Q: A tryptophan on a helix is the landmark of this site, which also takes in isoleucines, neighboring strands and acidic loop residues. The target is a START-like domain-containing protein, and the binder is a nanobody.

Target sequence: MKKQQLIIEHELKCNSPNIIWDLLSTDSGLTRWLADDVKQQGDKLTFTWGEVWKHHEIRTATIVKNIKLKCIRIKWDDEEGTDSYFELRLEKGHITNDYVLTIIDFAWEDELESIRAIWNDNLTRLRLTCGI

Starting nanobody: QLQLVESGGGLVQAGGSMRLSCAASGSISRSYIGWHRQAPGKQRELVAAIYRDDANYDDSVKGRFTISRDNTKNTVYLQMNSLKVEDTAVYYCARILPSFGVADYWGQGTQVTVSS

Modelled complex:
């Protein structure tokens, strides 16, 4: 059984690509919308979900691609040796000239709808908390 | 569609032991499975979780509770020893998505009541 690719495109309400990029590519930026805490040490990222005293989910990853203002790709350490990854891509829209965030993720078939729903919740958090 | 069914709850005196089972309708060998509990008037909290070979516990149950998995039976167990009145709760098992800390499938729960 092989994980399937999931692609989500989301239009952004911000015209400042540097502000957007900071939210996508830094541990402090990701902590505002994607996880409850993100810590970076070199090319390693540690993601935490849940309260500090009752953390249930800690997942580590390695940055495998980082092209400023274009994309950041990470590989979950527990998926080393597989084709799976997670990527945030920033592009300018063809017609509207708005910025578009593209999320690329991988999930088992029976997880796809759950993962899509979680990304939609994260994008709502990005909009409400970060104004974009 | 994954179904999770808890069993093994009931009434037990303080200091006693109890084993909960979470039976899954399909393979859970790749799954992050948690035991959660909800005491009256409180929010649901994760108590123990197992992913691959790693087990993790809330501080309130460390040394008393043990989570384990039998992949051939698609079952996760919670062995609860030295039970206290404050362990009284409805216990739920859930599949947790590793990247997000979110449960996408829940059992219906089993009541554990610890009497003094």
């Amino acid at each position: 059984m092989k994980k399937q690719q999931l692609i989500i495109e989301h239009e952004l309400k911000c015209n400042s690509p540097n502000i957007i990029w900071d939210l996508l590519s830094t541990d402090s930026g990701l902590t505002r919308w994607l996880a409850d805490d993100v810590k970076q040490q070199g090319d390693k990222l540690t993601f935490t979900w849940g309260e500090v005293w009752k953390h249930h989910e800690i997942r580590t990853a390695t940055i495998v691609k980082n092209i400023k203002l274009k994309c950041i790709r990470i590989k979950w350490d527990d998926e080393e040796g597989t084709d799976s990854y997670f990527e945030l891509r920033l592009e300018k829209g063809h017609i509207t000239n708005d910025y578009v965030l593209t999320i690329i993720d991988f999930a088992w078939e029976d997880e796809l709808e759950s993962i899509r729903a979680i990304w939609n919740d994260n994008l709502t958090r990005l909009r409400l908390t970060c104004g974009i | 569609q994954l179904q999770l069914v808890e069993s093994g709850g009931g009434l037990v005196q303080a200091g006693g032991s109890m084993r909960l089972s979470c039976a899954a309708s399909g393979s859970i060998s790749r799954s992050y499975i948690g035991w959660h509990r909800q005491a009256p008037g409180k929010q649901r909290e994760l108590v123990a979780a197992i992913y691959r070979d790693d087990a993790n516990y809330d501080d309130s149950v460390k040394g008393r509770f043990t989570i384990s998995r039998d992949n051939t039976k698609n079952t996760v167990y919670l062995q609860m020893n030295s039970l206290k009145v404050e362990d009284t709760a409805v216990y739920y098992c859930a599949r947790i998505l590793p990247s997000f800390g979110v449960a996408d499938y829940w059992g219906q729960g089993t009541q554990v009541t610890v009497s003094s």

How should I read the comparisons?

A: Every structure and outcome here is a model's prediction, plausible but unverified by measurement. Numbering runs sequentially along each chain, with no antibody scheme, so that tryptophan is target W119. Each variant is compared with its parent, the best design so far. The first parent is the starting nanobody, which the model cannot place reliably on the target.

Q: Is S99M, in CDR3, deleterious to binding?

A: Yes, it is predicted to be deleterious. A small hydroxyl side chain becomes a long, nonpolar one. Neither design has a dependable pose, so contacts cannot explain the result.

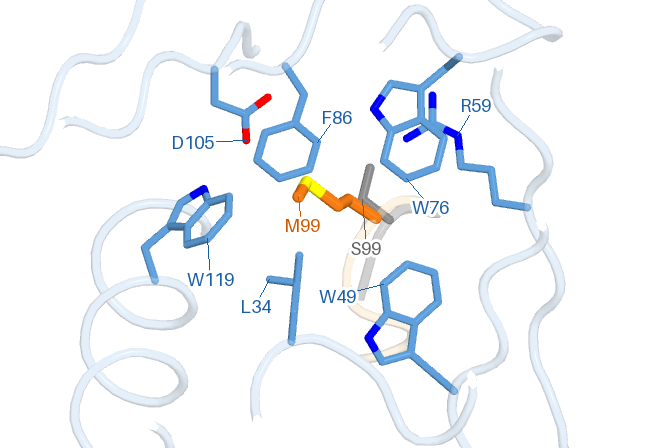
S99M with target W49, R59, D105 and W119, showing the old side chain in gray, the new in orange and target residues in blue. Throughout, dashed lines are the polar contacts of just the one model drawn; the description keeps to bonds found in a majority of the models.

Q: Before I order R30N, Y51R and R52L together, do they hurt binding?

A: Yes, predicted binding suffers. CDR1 loses a positive charge, while CDR2 moves one along by a position and gives up an aromatic ring. The placement remains uncertain, and no single substitution can be blamed.

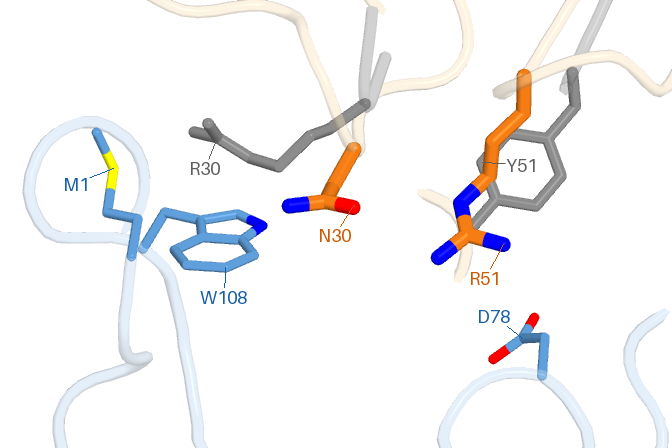
R30N and Y51R with target M1, D78 and W108.

Q: Is the variant with R30T, P98G and V102N predicted to improve on the parent?

A: No, it is a step backward. Besides shortening a CDR1 side chain, it makes CDR3 more flexible and more polar. No credible interface emerges to show which change matters.

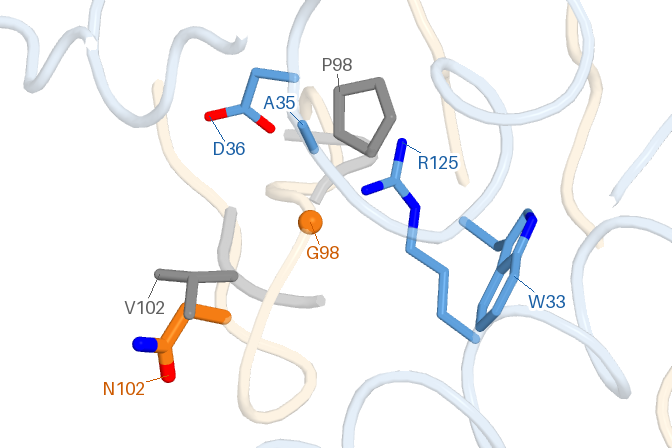
P98G and V102N with target W33, A35, D36 and R125, the parent laid onto the variant's pose.

Q: Can R95L be regarded as beneficial for engaging the target?

A: No, it is computed to be detrimental. Leucine removes the charge and hydrogen-bond donors of a side chain at the base of CDR3, but without a settled pose I cannot name a lost partner.

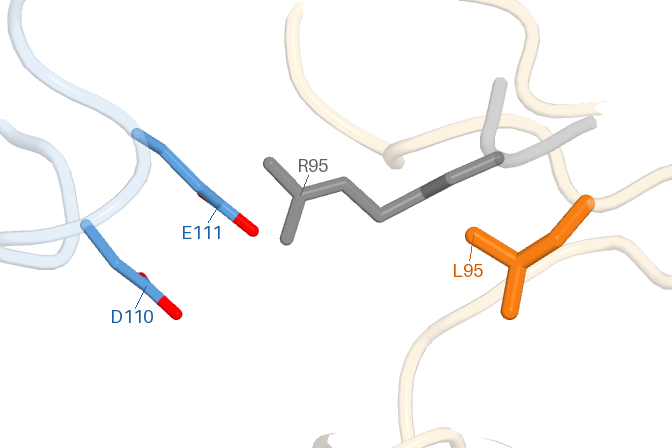
R95L with target D110 and E111.

Q: What verdict would you give P98D?

A: Unfavorable; predicted binding goes down. An acid replaces the rigid proline in CDR3, and the nanobody still finds no definite position.

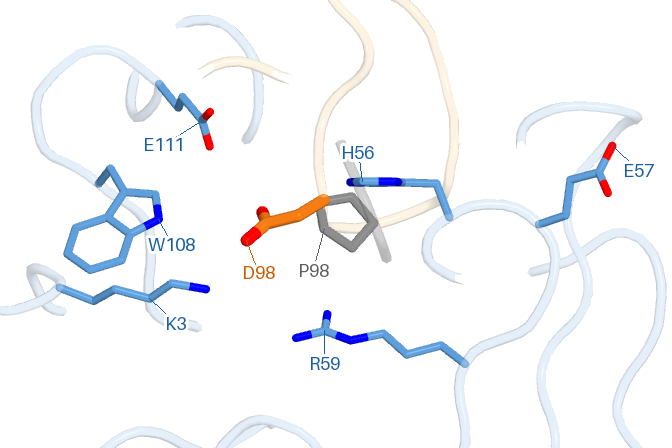
P98D with target K3, E57, R59 and E111.

Q: Does R30Y sacrifice binding strength?

A: Yes, the model expects some strength to be lost. This CDR1 position trades its charge for an aromatic ring, with the docking too uncertain to supply a reason.

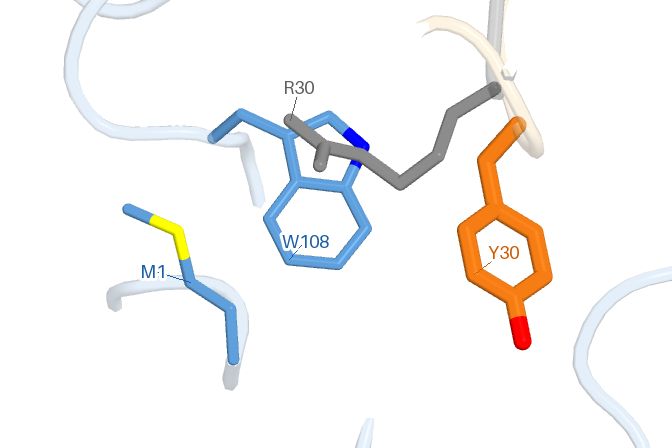
R30Y with target M1 and W108.

Q: Is D104N deleterious?

A: Yes, it is deleterious in the prediction. Asparagine keeps roughly the shape of this late CDR3 residue while removing its negative charge. Again, there are no trustworthy contacts to interpret.

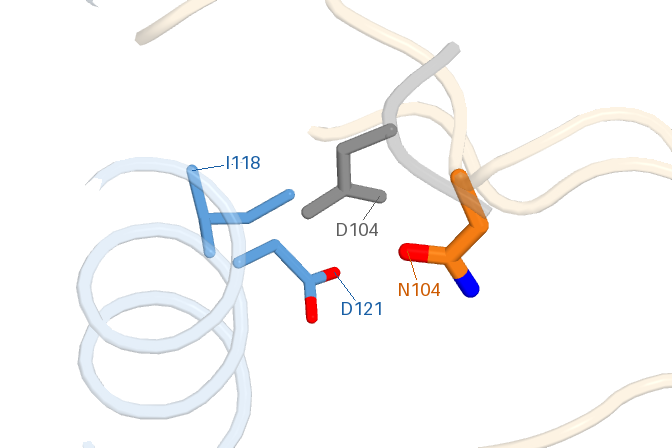
D104N with target I118 and D121, the parent laid onto the variant's pose.

Q: If I order D104N combined with L97N and S99E, does that hurt binding?

A: Yes, modelled binding suffers. CDR3 loses a hydrophobic side chain and has a negative charge relocated, without settling onto the target. The starting nanobody remains the parent.

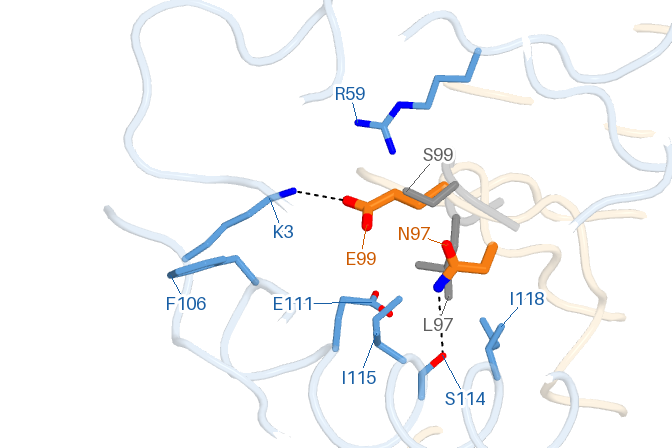
S99E and L97N with target K3, R59, S114, I115 and I118.

Q: Is G101F predicted to be an improvement on the parent?

A: Yes, an improvement, and the nanobody now takes a defined pose. Where glycine offers no side chain, F101 in CDR3 lays a ring against the target's strand residues W49, E57 and I58. That added surface plausibly anchors the loop, and replacing glycine may also stiffen it. G101F is carried forward.

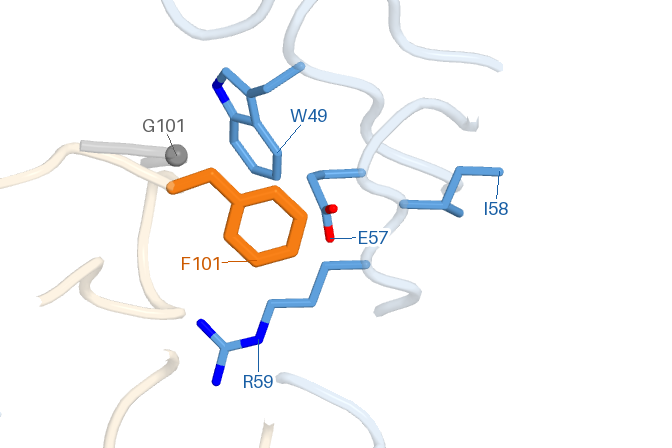
G101F with target W49, E57, I58 and R59.

Q: Can F100L, next door, be regarded as beneficial?

A: No, it is predicted to be strongly detrimental. In the parent, F100 nestles among target L34, W49, I118 and W119, a hydrophobic patch spanning strand and helix. With leucine, the model can no longer place the binder reliably. Hydrophobicity alone seems insufficient, and the patch probably needs a larger, flatter side chain. F100 stays.

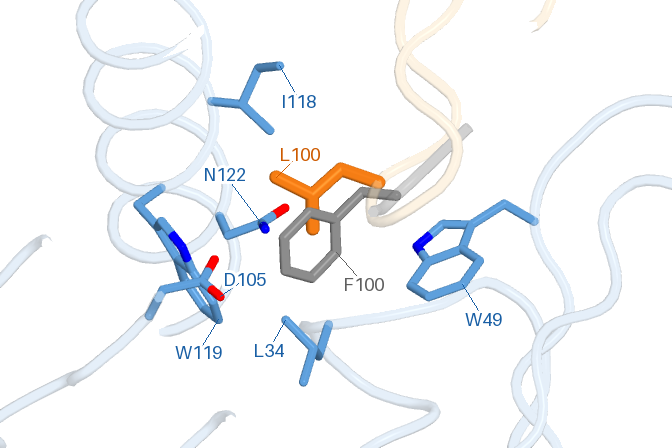
F100L with target L34, W49, I118 and W119.

Q: What is the verdict on P98R?

A: Favorable; predicted binding goes up. Proline only grazes target R59, whereas arginine forms salt bridges with target E57 and D78, apparently outweighing its closeness to the like charge of R59.

The interface also shifts elsewhere. Binder Y32 now rests on target E57 and hydrogen-bonds to it, and the backbone of binder L46 bonds to target H55. Binder R30 loses its salt bridge to target E111, and binder L46 and N56 leave target W53. This variant becomes the parent.

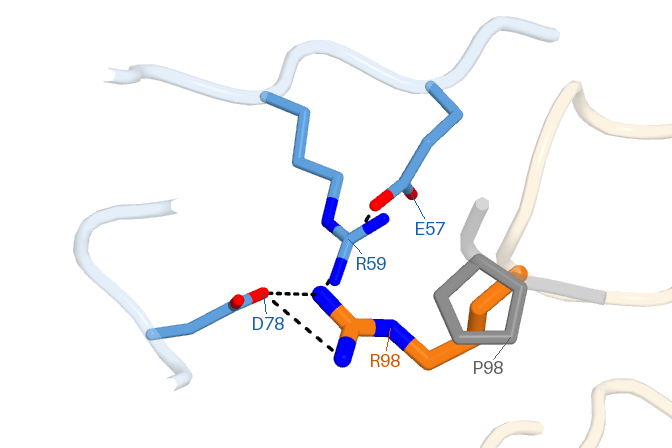
P98R with target E57, R59 and D78.

Q: Do R30H, R98H and S99N together sacrifice binding strength?

A: No, computed strength improves. H30 keeps the contact with target W108, adds target M1, and holds target D110 by a hydrogen bond in place of a salt bridge. H98 gives up the bridges to target E57 and D78, but lies against target R59, presumably with less repulsion because histidine is mostly neutral. S99 only brushes the target, while N99 hydrogen-bonds to target D105 and the backbone of F106, and leans on I115.

Binder L97 also gains target S114, and binder F101 moves from target H55 and H56 to R59, while binder L46 loses its backbone bond. The new hydrogen bonds of N99 are an attractive explanation, but the credit belongs to the set. All three are carried forward.

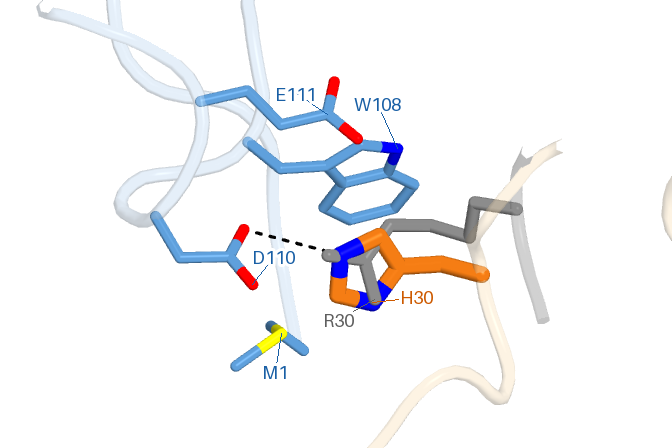
R30H with target M1, W108, D110 and E111.

Q: Is the combination of H30Y, R95K and V102L deleterious?

A: Yes, severely so in the prediction, and the pose becomes unreliable. In the parent, H30 hydrogen-bonds to target D110, R95 grips that same residue through a salt bridge and a bond to its backbone, and V102 touches target I118. Lysine keeps the charge but may not reproduce arginine's bonding geometry, and the other replacements add bulk. Their effects cannot be separated, and none is kept.

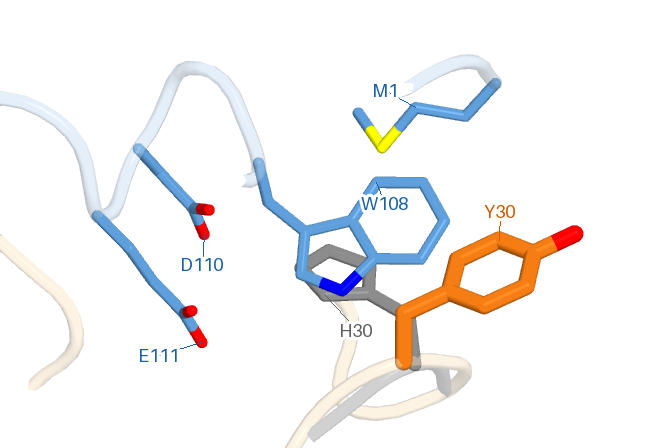
H30Y with target M1, W108, D110 and E111, the variant laid onto the parent's pose.

Q: Before N99R goes on the order sheet, does it hurt binding?

A: Yes, predicted binding suffers badly. Arginine keeps target I115, reaches target W76 and forms a salt bridge with target D105. However, it loses the bond to the backbone of target F106 and brings positive charge near target R59. Elsewhere, contacts with target H55 and H56 return, but binder H30 loses its bond to target D110, and binder L97 and F101 part from target I115 and R59 respectively. The salt bridge probably cannot pay for the repulsion and the rearrangement. N99 stays.

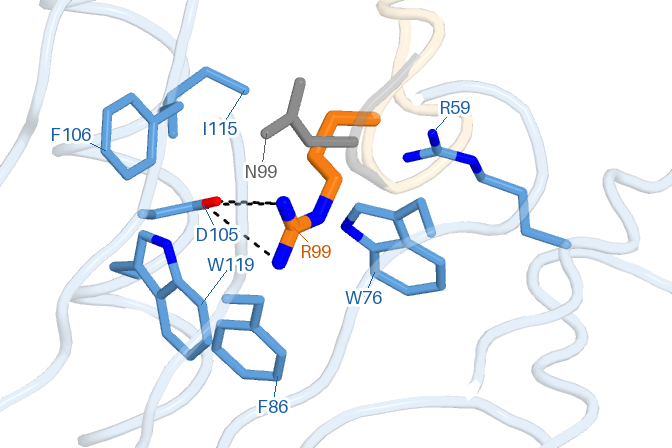
N99R with target R59, W76, D105, F106 and I115.

Q: Is F100Y predicted to improve on the parent?

A: No, it is a step backward. The ring still meets target I115, I118 and W119, adds target W49, and now hydrogen-bonds to target D105. Meanwhile, binder N99 loses D105 and bonds to target K3, which suggests that the new hydroxyl competes for a partner already in use. Binder N56 gains target H55, but binder H30 loses its bond to target D110 and binder F101 leaves target R59. The parent is unchanged.

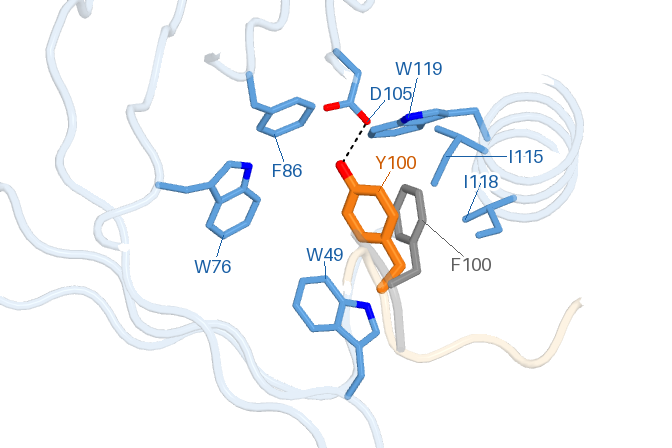
F100Y with target W49, D105, I115, I118 and W119.

Q: Can Y32F, R95Q and L97D together be regarded as beneficial?

A: No, they are predicted to be highly detrimental, leaving no dependable pose. Y32F removes the hydroxyl from a residue that hydrogen-bonds to target E57. R95Q removes the charge paired with target D110. L97D puts an acid where leucine lies against target E111, S114, I115 and I118, a partly hydrophobic surface that already carries negative charge. Any of these could contribute, and none is kept.

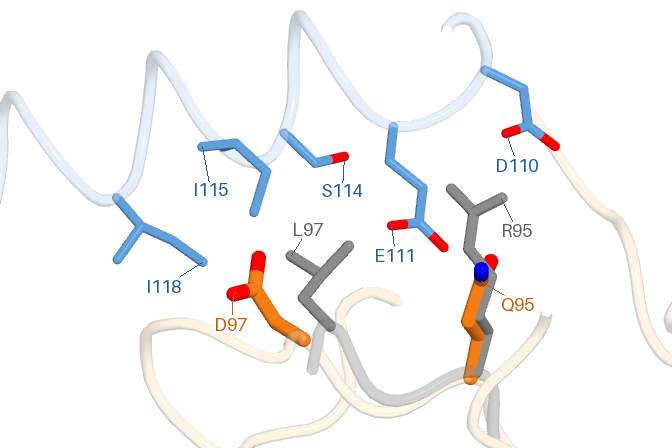
L97D and R95Q with target D110, E111, S114, I115 and I118, the variant laid onto the parent's pose.

Q: Which design comes out best overall?

A: The one carrying R30H, P98H, S99N and G101F relative to the start. It is predicted to bind far better than the starting nanobody, though confidence in its interface is only moderate.

Final sequence: QLQLVESGGGLVQAGGSMRLSCAASGSISHSYIGWHRQAPGKQRELVAAIYRDDANYDDSVKGRFTISRDNTKNTVYLQMNSLKVEDTAVYYCARILHNFFVADYWGQGTQVTVSS

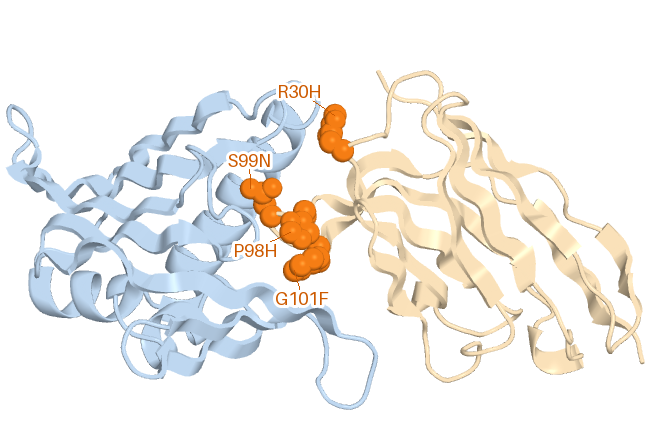
The whole final complex, with the target in pale blue, the binder in pale orange and side chains that differ from the start as orange spheres.

Q: What does this target want from a binder?

A: The predictions favor an interface carried by CDR3, with adjacent aromatic rings at its center: binder F100 against the target helix at I115, I118 and W119, and binder F101 against the target strands at W49, E57 and R59. Binder L97 and V102 extend the hydrophobic cover of the helix, and framework L46 meets target H55.

Around that core, they favor well-fitted polar groups. Binder N99 pairs with target D105 and the F106 backbone, binder H98 with target R59, binder R95 and H30 with target D110, binder Y32 with target E57, and binder D104 with target S114. Several of these preferences rest on grouped substitutions and are less certain.

The predictions disfavor leucine or tyrosine at binder position 100, arginine at 99, and combinations that disturb R95 along with other contact residues. A new salt bridge or hydrogen bond is best judged against the contacts it displaces.